# Designing a minibinder against a PAS domain-containing protein

The target is a PAS domain-containing protein from Pseudomonadota.

Target sequence: MSTASQPRGLLTHLRLRRRDAHLEGRLAAIERSQAVIEFDLDGTILDANANFLDAFGCRLEDVRGRHHRMFVDADEAAGEGYREFWRALGRGEFLSGQFRRLRPDGREVWLQATYNPLFDDAGRPVRVVKFASDITAQKQRDLDTGGQIAAIEQAMAVI

Starting binder sequence: MSKKEKRKQQVEALLQQEELQEELAKLYLENPDDEELKLFPLQQKWQYENLIKDPNVSEEDKEILRKRREKKKKVYKQVFKEDN

Co-folded model of the target and the binder:
Amino acid sequence: MSTASQPRGLLTHLRLRRRDAHLEGRLAAIERSQAVIEFDLDGTILDANANFLDAFGCRLEDVRGRHHRMFVDADEAAGEGYREFWRALGRGEFLSGQFRRLRPDGREVWLQATYNPLFDDAGRPVRVVKFASDITAQKQRDLDTGGQIAAIEQAMAVI
Amino acid sequence: MSKKEKRKQQVEALLQQEELQEELAKLYLENPDDEELKLFPLQQKWQYENLIKDPNVSEEDKEILRKRREKKKKVYKQVFKEDN
């Protein structure tokens, strides 16, 4: 057990709130609908909920303390774009999109996600919370039917 | 990715998260002594203000954001309002 003092994170608060019956329904809705993972500003994983762990096929004890790059393609993780991704979050920039990630077994996971820097009262970033939806099945259906849809989207794209 | 494309994705993500953001703000309002929970409504307000001012956000998207911000002003007043 770590003896270091650490600030509480969102997931710790949600777990404590489950003991309060009148808020259980609201907390359950967040937990059912969102994969949630929390990081330090350098990308170190602090906590993750069941939806995230299920999407990636892992257990919390296997990911806590490791770096977010464990879910990122090795070439991307080695790139300057990935370093700037974490620097931007450390400056407090909100980042979002559809992200291709890798499970520990190498299989692909697609996430629609936002990375949310959280700030203390002094306006300094202190933590990043990621809210994500697993859209892998949607991406697989899109790929199976998707030549037609992709051609339409390309024809309609504004450049 | 161009700055305009990046901002478009940020606007879409913010709009798609409305229900989650509302639940987090309500969670803070019900637990106002909680230092960690107040970070969410602060960050959310900042996101709306910065995107509305950003020259790389389309005027169509800015108008959508302004309407959503107006809907949220009551919540933000409750979060940040000093008592009379």

Every structure and binding outcome here is a computed prediction, with no laboratory measurement behind it.

## Gln43Lys

Problem: The starting binder, our baseline, has no dependable pose, so Gln43 in its second helix has no known partners. What does lysine do here?

Solution: Computed binding goes down. The candidate's pose is also uncertain, leaving no contacts to explain why.

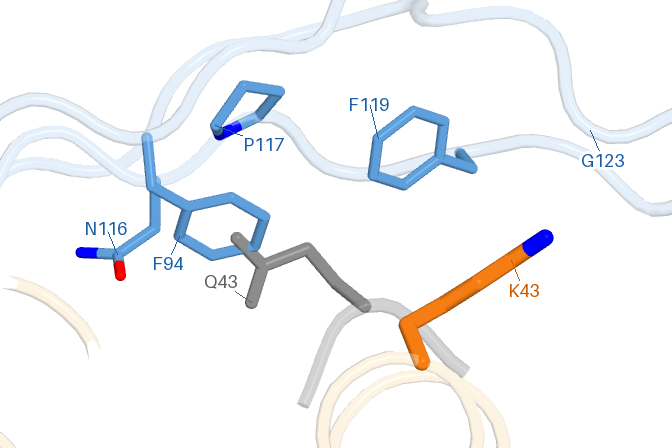
Gln43Lys with target Phe94, Asn116 and Phe119; close-ups show the old side chain in gray, the new in orange and target residues in blue. Dashes in these pictures mark polar contacts in a single prediction; the text follows the consensus of the predictions, so the two can differ.

## Gln17Ala and Gln21Tyr

Problem: Neither glutamine, both in the binder's first helix, has established contacts. What if one shrinks and the other turns aromatic?

Solution: The pair is expected to hurt. The pose stays unresolved, and neither change can be singled out.

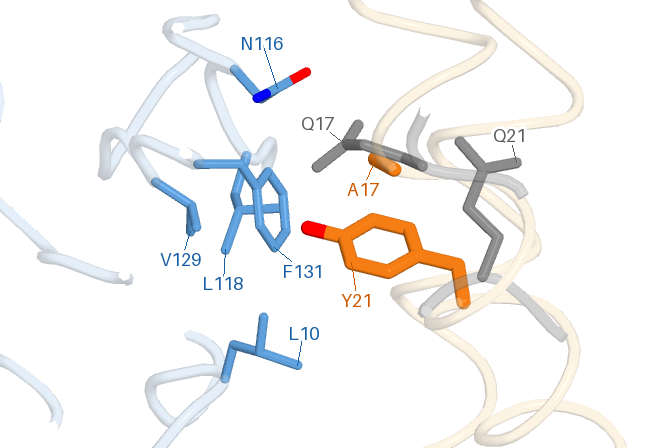
Gln17Ala and Gln21Tyr with target Asn116, Leu118 and Phe131, the old binder overlaid on the new pose.

## Gln17Tyr and Asn31Trp

Problem: Binder Gln17 and the loop residue Asn31 likewise lack known partners. How do large aromatics fare?

Solution: Predicted binding is essentially unchanged. No reliable pose emerges, and the starting design remains the baseline.

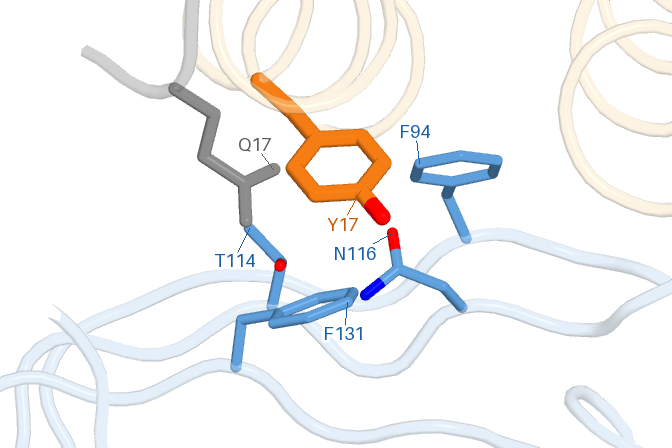
Gln17Tyr with target Phe94, Thr114, Asn116 and Phe131.

## Leu14Met and Gln21Tyr

Problem: Leu14 and Gln21 lie in the binder's first helix, with no contacts yet defined. What do methionine and tyrosine bring?

Solution: This candidate is predicted to bind more tightly and becomes the baseline. Tyr21 hydrogen-bonds to target Asn116 and rests against Phe131, while Met14 has no consistent partner. A ring tipped with a hydroxyl plausibly suits this mixed surface. Yet Tyr21 also appeared in the losing pair with Ala17, so it cannot take sole credit.

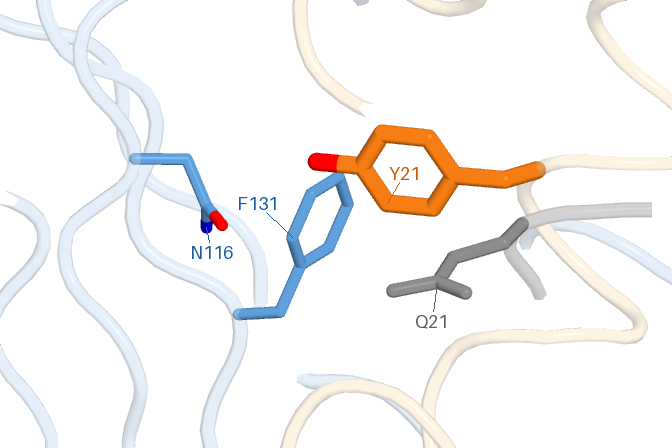
Gln21Tyr with target Asn116 and Phe131.

## Glu36Leu

Problem: Glu36, in the binder's second helix, touches target Arg8, hydrogen-bonds to the Gly9 backbone and forms a salt bridge with Arg127. Can leucine stand in?

Solution: The change is predicted to impair binding, and the pose becomes uncertain. The likely cost is the carboxylate, since leucine can form neither polar interaction.

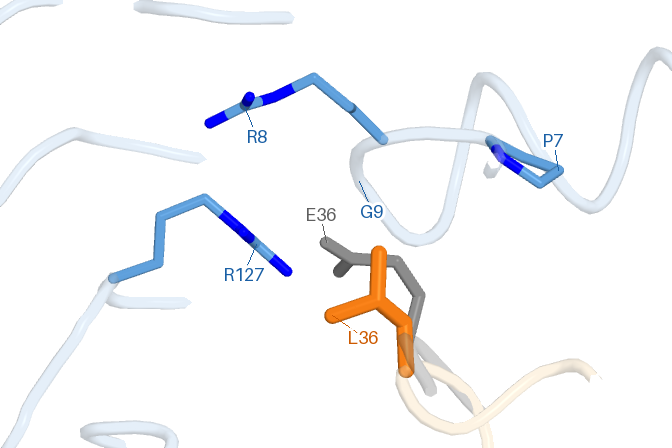
Glu36Leu overlaid on the earlier pose, with target Arg8, Gly9 and Arg127.

## Leu20Asp

Problem: Binder Leu20, in the first helix, nestles against target Ile30 and Phe131. What happens with aspartate?

Solution: Computed binding falls sharply, and no trustworthy pose remains. A short, charged side chain probably pays to shed its water while covering these hydrophobic partners poorly.

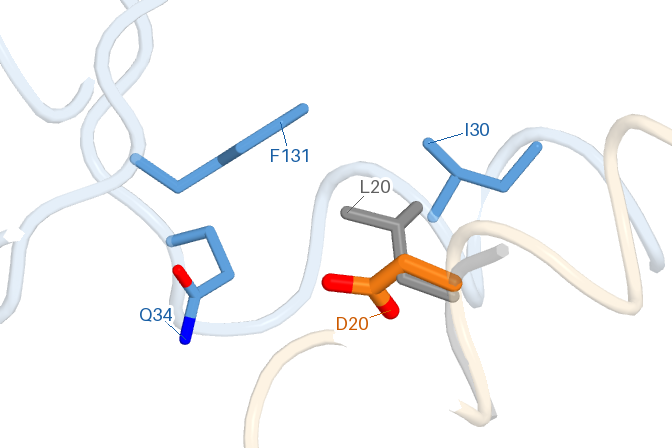
Leu20Asp overlaid on the earlier pose, with target Ile30, Gln34 and Phe131.

## Gln17Val

Problem: Binder Gln17 lies against target Thr114 and hydrogen-bonds to Asn116. Does valine suit this spot?

Solution: The candidate is inferior by the score and has no settled pose. Valine, like the alanine tried earlier, lacks glutamine's reach and polar tip, which may be what these strand residues need.

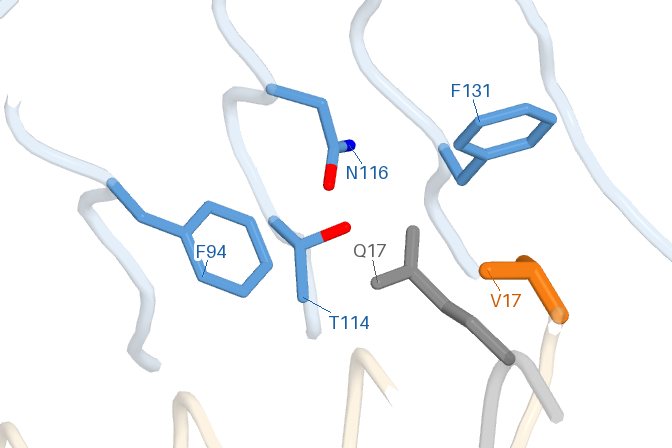
Gln17Val with target Thr114, Asn116 and Phe131.

## Gln43Lys with Met14 and Tyr21 present

Problem: Binder Gln43 now touches target Phe94 and Leu118. What does lysine do on this baseline?

Solution: Computed binding rises greatly, giving a new baseline. Lys43 lies along target Asn116, Leu118 and Phe119 without a salt bridge, so its long hydrocarbon stem may be what helps. Elsewhere, binder Leu27 and Glu30 switch to target Arg17, binder Asn31 leaves it, and binder Glu23 meets target Arg26. The same change hurt the starting design, so its value depends on the surrounding sequence.

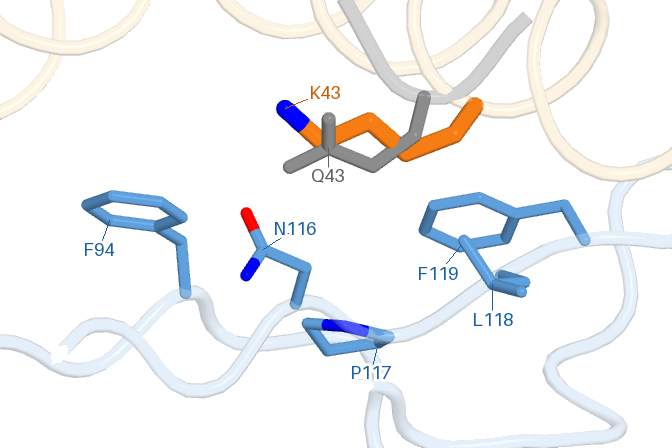
Gln43Lys with target Asn116, Leu118 and Phe119.

## Glu23Leu and Gln47Arg

Problem: Glu23, in the binder's first helix, touches target Gly25 and Arg26 and hydrogen-bonds to the backbone of Arg26 and Leu27. Gln47, in the second, only grazes target Gly92 and Phe94. How do leucine and arginine compare?

Solution: The candidate is predicted to bind much more weakly, and its placement is unclear. Lost hydrogen bonds or a bulky charge near Phe94 could be responsible.

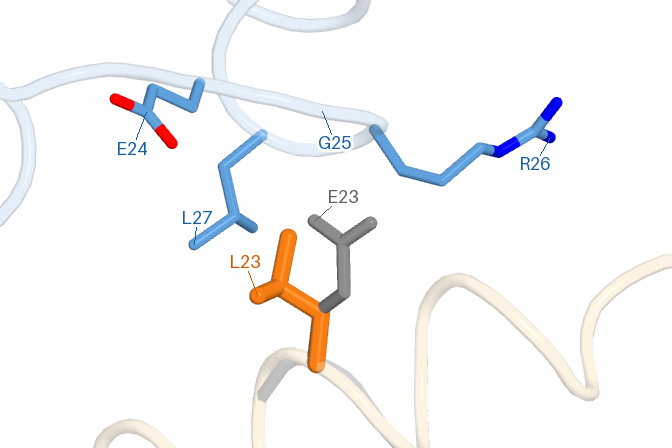
Glu23Leu overlaid on the earlier pose, with target Gly25, Arg26 and Leu27.

## Glu23Leu and Lys26Gln

Problem: Binder Glu23 has those same backbone hydrogen bonds, while nearby Lys26 has no regular target partner. What does this pairing do?

Solution: Computed binding holds about level, and the baseline stays. Leu23 contacts target Arg26 and Ile30, and Gln26 brushes Arg26, while binder Glu30 loses its salt bridge to target Arg17. Gains and losses may cancel. Leucine is tolerable here, which casts suspicion on Arg47 in the previous candidate without proving it.

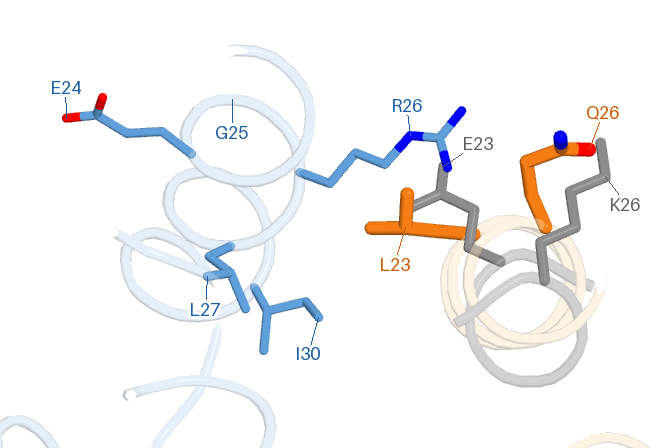
Glu23Leu and Lys26Gln with target Arg26, Leu27 and Ile30.

## Gln17Val and Leu20Thr

Problem: Binder Gln17 hydrogen-bonds to target Asn116, and Leu20 covers target Ile30 and Phe131. Can two shorter, branched residues serve?

Solution: They are expected to hurt badly, and the pose is lost. Valine was already unfavorable alone, and threonine probably adds to the damage by offering less hydrophobic surface.

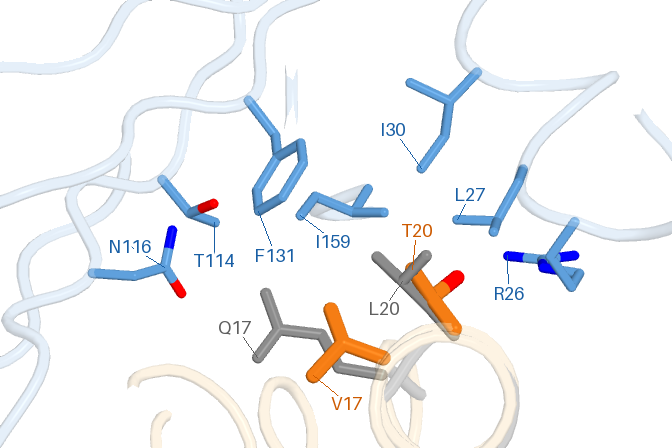
Gln17Val and Leu20Thr overlaid on the earlier pose, with target Ile30, Asn116 and Phe131.

## Leu37His

Problem: Leu37, in the binder's second helix, sits against target Gly9, Leu10 and His13. How does histidine fit?

Solution: This candidate is far inferior by the score, with no dependable pose. A flat, polar ring may match this patch less well than leucine's aliphatic branches.

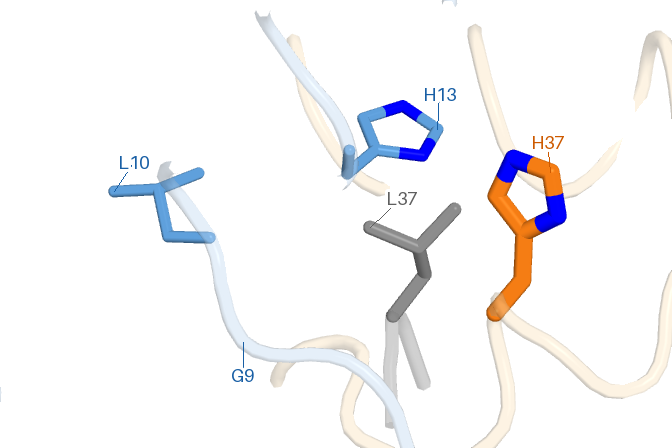
Leu37His with target Gly9, Leu10 and His13.

## Leu39Lys and Trp46Tyr

Problem: In the binder's second helix, Leu39 meets target Leu118 and Val126. Trp46 spans target Phe119, Ala122 and Gly123 and hydrogen-bonds to the Asp120 backbone. What follows from lysine and tyrosine?

Solution: Computed binding drops steeply, and the pose is no longer reliable. A charge beside hydrophobic partners and a smaller ring against the target loop are both plausible causes.

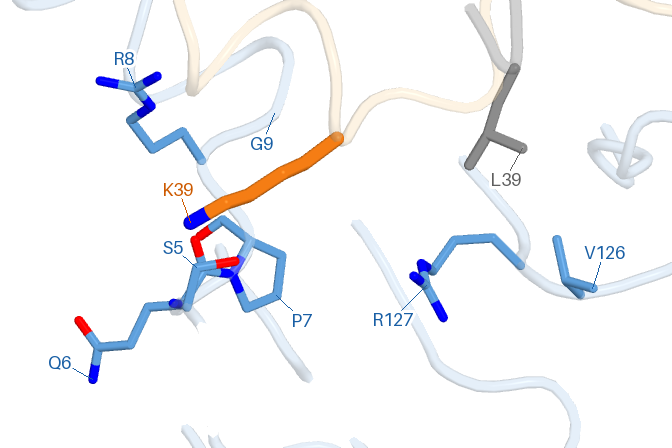
Leu39Lys overlaid on the earlier pose, with target Arg8, Val126 and Arg127.

## Leu37Phe and Lys38Arg

Problem: Binder Leu37 touches target Gly9, Leu10 and His13, and Lys38 forms a salt bridge with target Asp121. What if both grow while keeping their general chemistry?

Solution: The pair is predicted to impair binding severely, leaving the pose undefined. Rings have now fared badly twice at position 37, suggesting that shape matters, though Arg38 may share the blame.

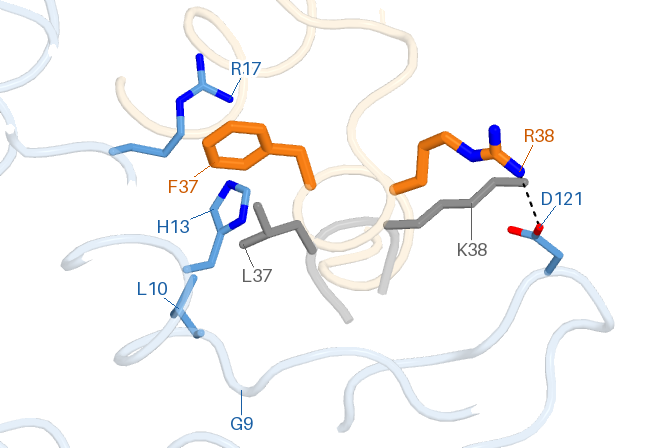
Leu37Phe and Lys38Arg with target Leu10, His13 and Asp121.

## Leu20Met and Trp46Ala

Problem: Binder Leu20 contacts target Ile30 and Phe131, while Trp46 lies along target Phe119 and the loop that follows. What do methionine and alanine offer?

Solution: Much weaker binding is predicted, without a credible pose. Alanine gives up the whole indole ring, a likely cost, but methionine's share cannot be separated out.

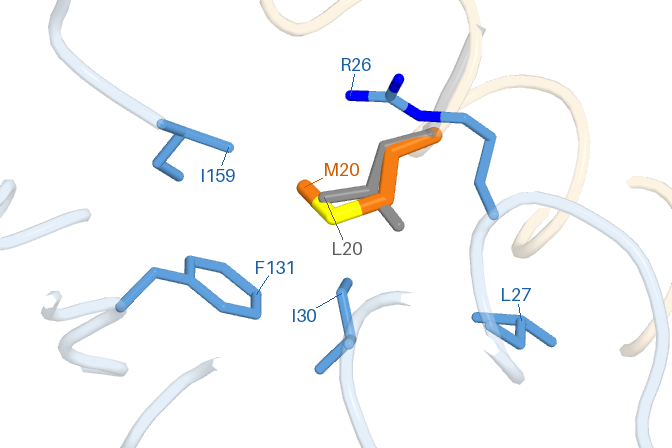
Leu20Met overlaid on the earlier pose, with target Leu27, Ile30 and Phe131.

## Leu24Met and Leu39Tyr

Problem: Leu24, in the binder's first helix, touches target Leu10 and Leu27, and binder Leu39 touches target Leu118 and Val126. How do longer side chains fare?

Solution: Computed binding goes down a long way, and the pose is again uncertain. Either site may prefer leucine's compact shape.

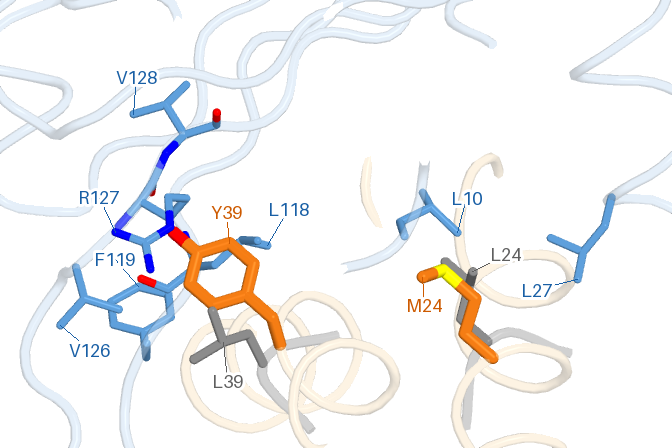
Leu39Tyr and Leu24Met overlaid on the earlier pose, with target Leu10, Leu27, Leu118 and Val126.

## Glu19Lys and Leu51Phe

Problem: Glu19, in the binder's first helix, just brushes target Arg26, and Leu51, in the second, has no lasting contact. What come of a charge reversal and an added ring?

Solution: The changes are expected to help, and both are kept. Phe51 reaches target Phe94, while Lys19 has no stable partner. The pose shifts: binder Arg7 gains a salt bridge with target Glu93, and binder Leu24 moves from target Leu10 to Ile30. The aromatic pairing is an appealing explanation, but neither change is tested alone.

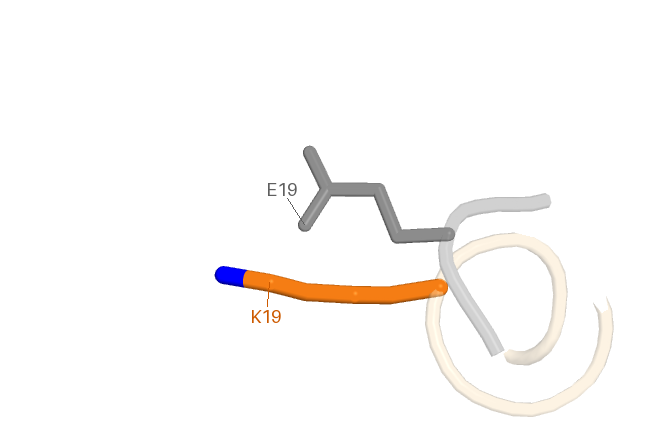
Glu19Lys, the old binder overlaid on the new pose, with no target residue near enough to draw.

## The resulting design

That last candidate is the best overall, carrying Leu14Met, Glu19Lys, Gln21Tyr, Gln43Lys and Leu51Phe. It has a confidently modelled interface and is predicted to bind far more tightly than the start.

Final binder sequence: MSKKEKRKQQVEAMLQQEKLYEELAKLYLENPDDEELKLFPLKQKWQYENFIKDPNVSEEDKEILRKRREKKKKVYKQVFKEDN

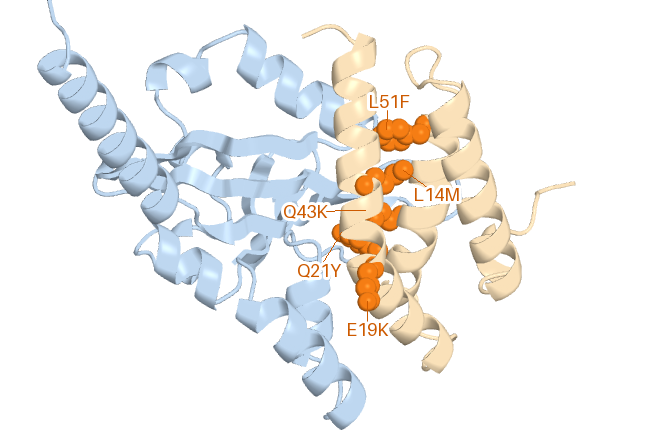
The final complex, with the target pale blue, the binder pale orange and side chains that differ from the start as orange spheres.

## What this target wants

On the binder's first helix, the predictions favor leucine at position 20 against target Ile30 and Phe131, and glutamine at 17 for hydrogen bonding to target Thr114 or Asn116. Binder Tyr21 bridges target Asn116 and Phe131, and binder Leu24 meets target Ile30.

On the second helix, they favor Lys43 along target Asn116 and Leu118 once Met14 and Tyr21 are present, and an acid at 36 facing target Arg127. Leucine is preferred at 37, although it has no contact in the final model. Binder Leu39 against target Leu118, Trp46 along the target's Asp120 loop and Phe51 against target Phe94 also look worth keeping, though their evidence comes from paired changes. Modelled salt bridges complete the interface, including binder Lys6 and Arg7 with target Glu93, and binder Lys38 with target Asp121.

The predictions argue against charged or small polar residues at binder position 20, short nonpolar ones at 17, rings at 37, and loss of the charge at 36.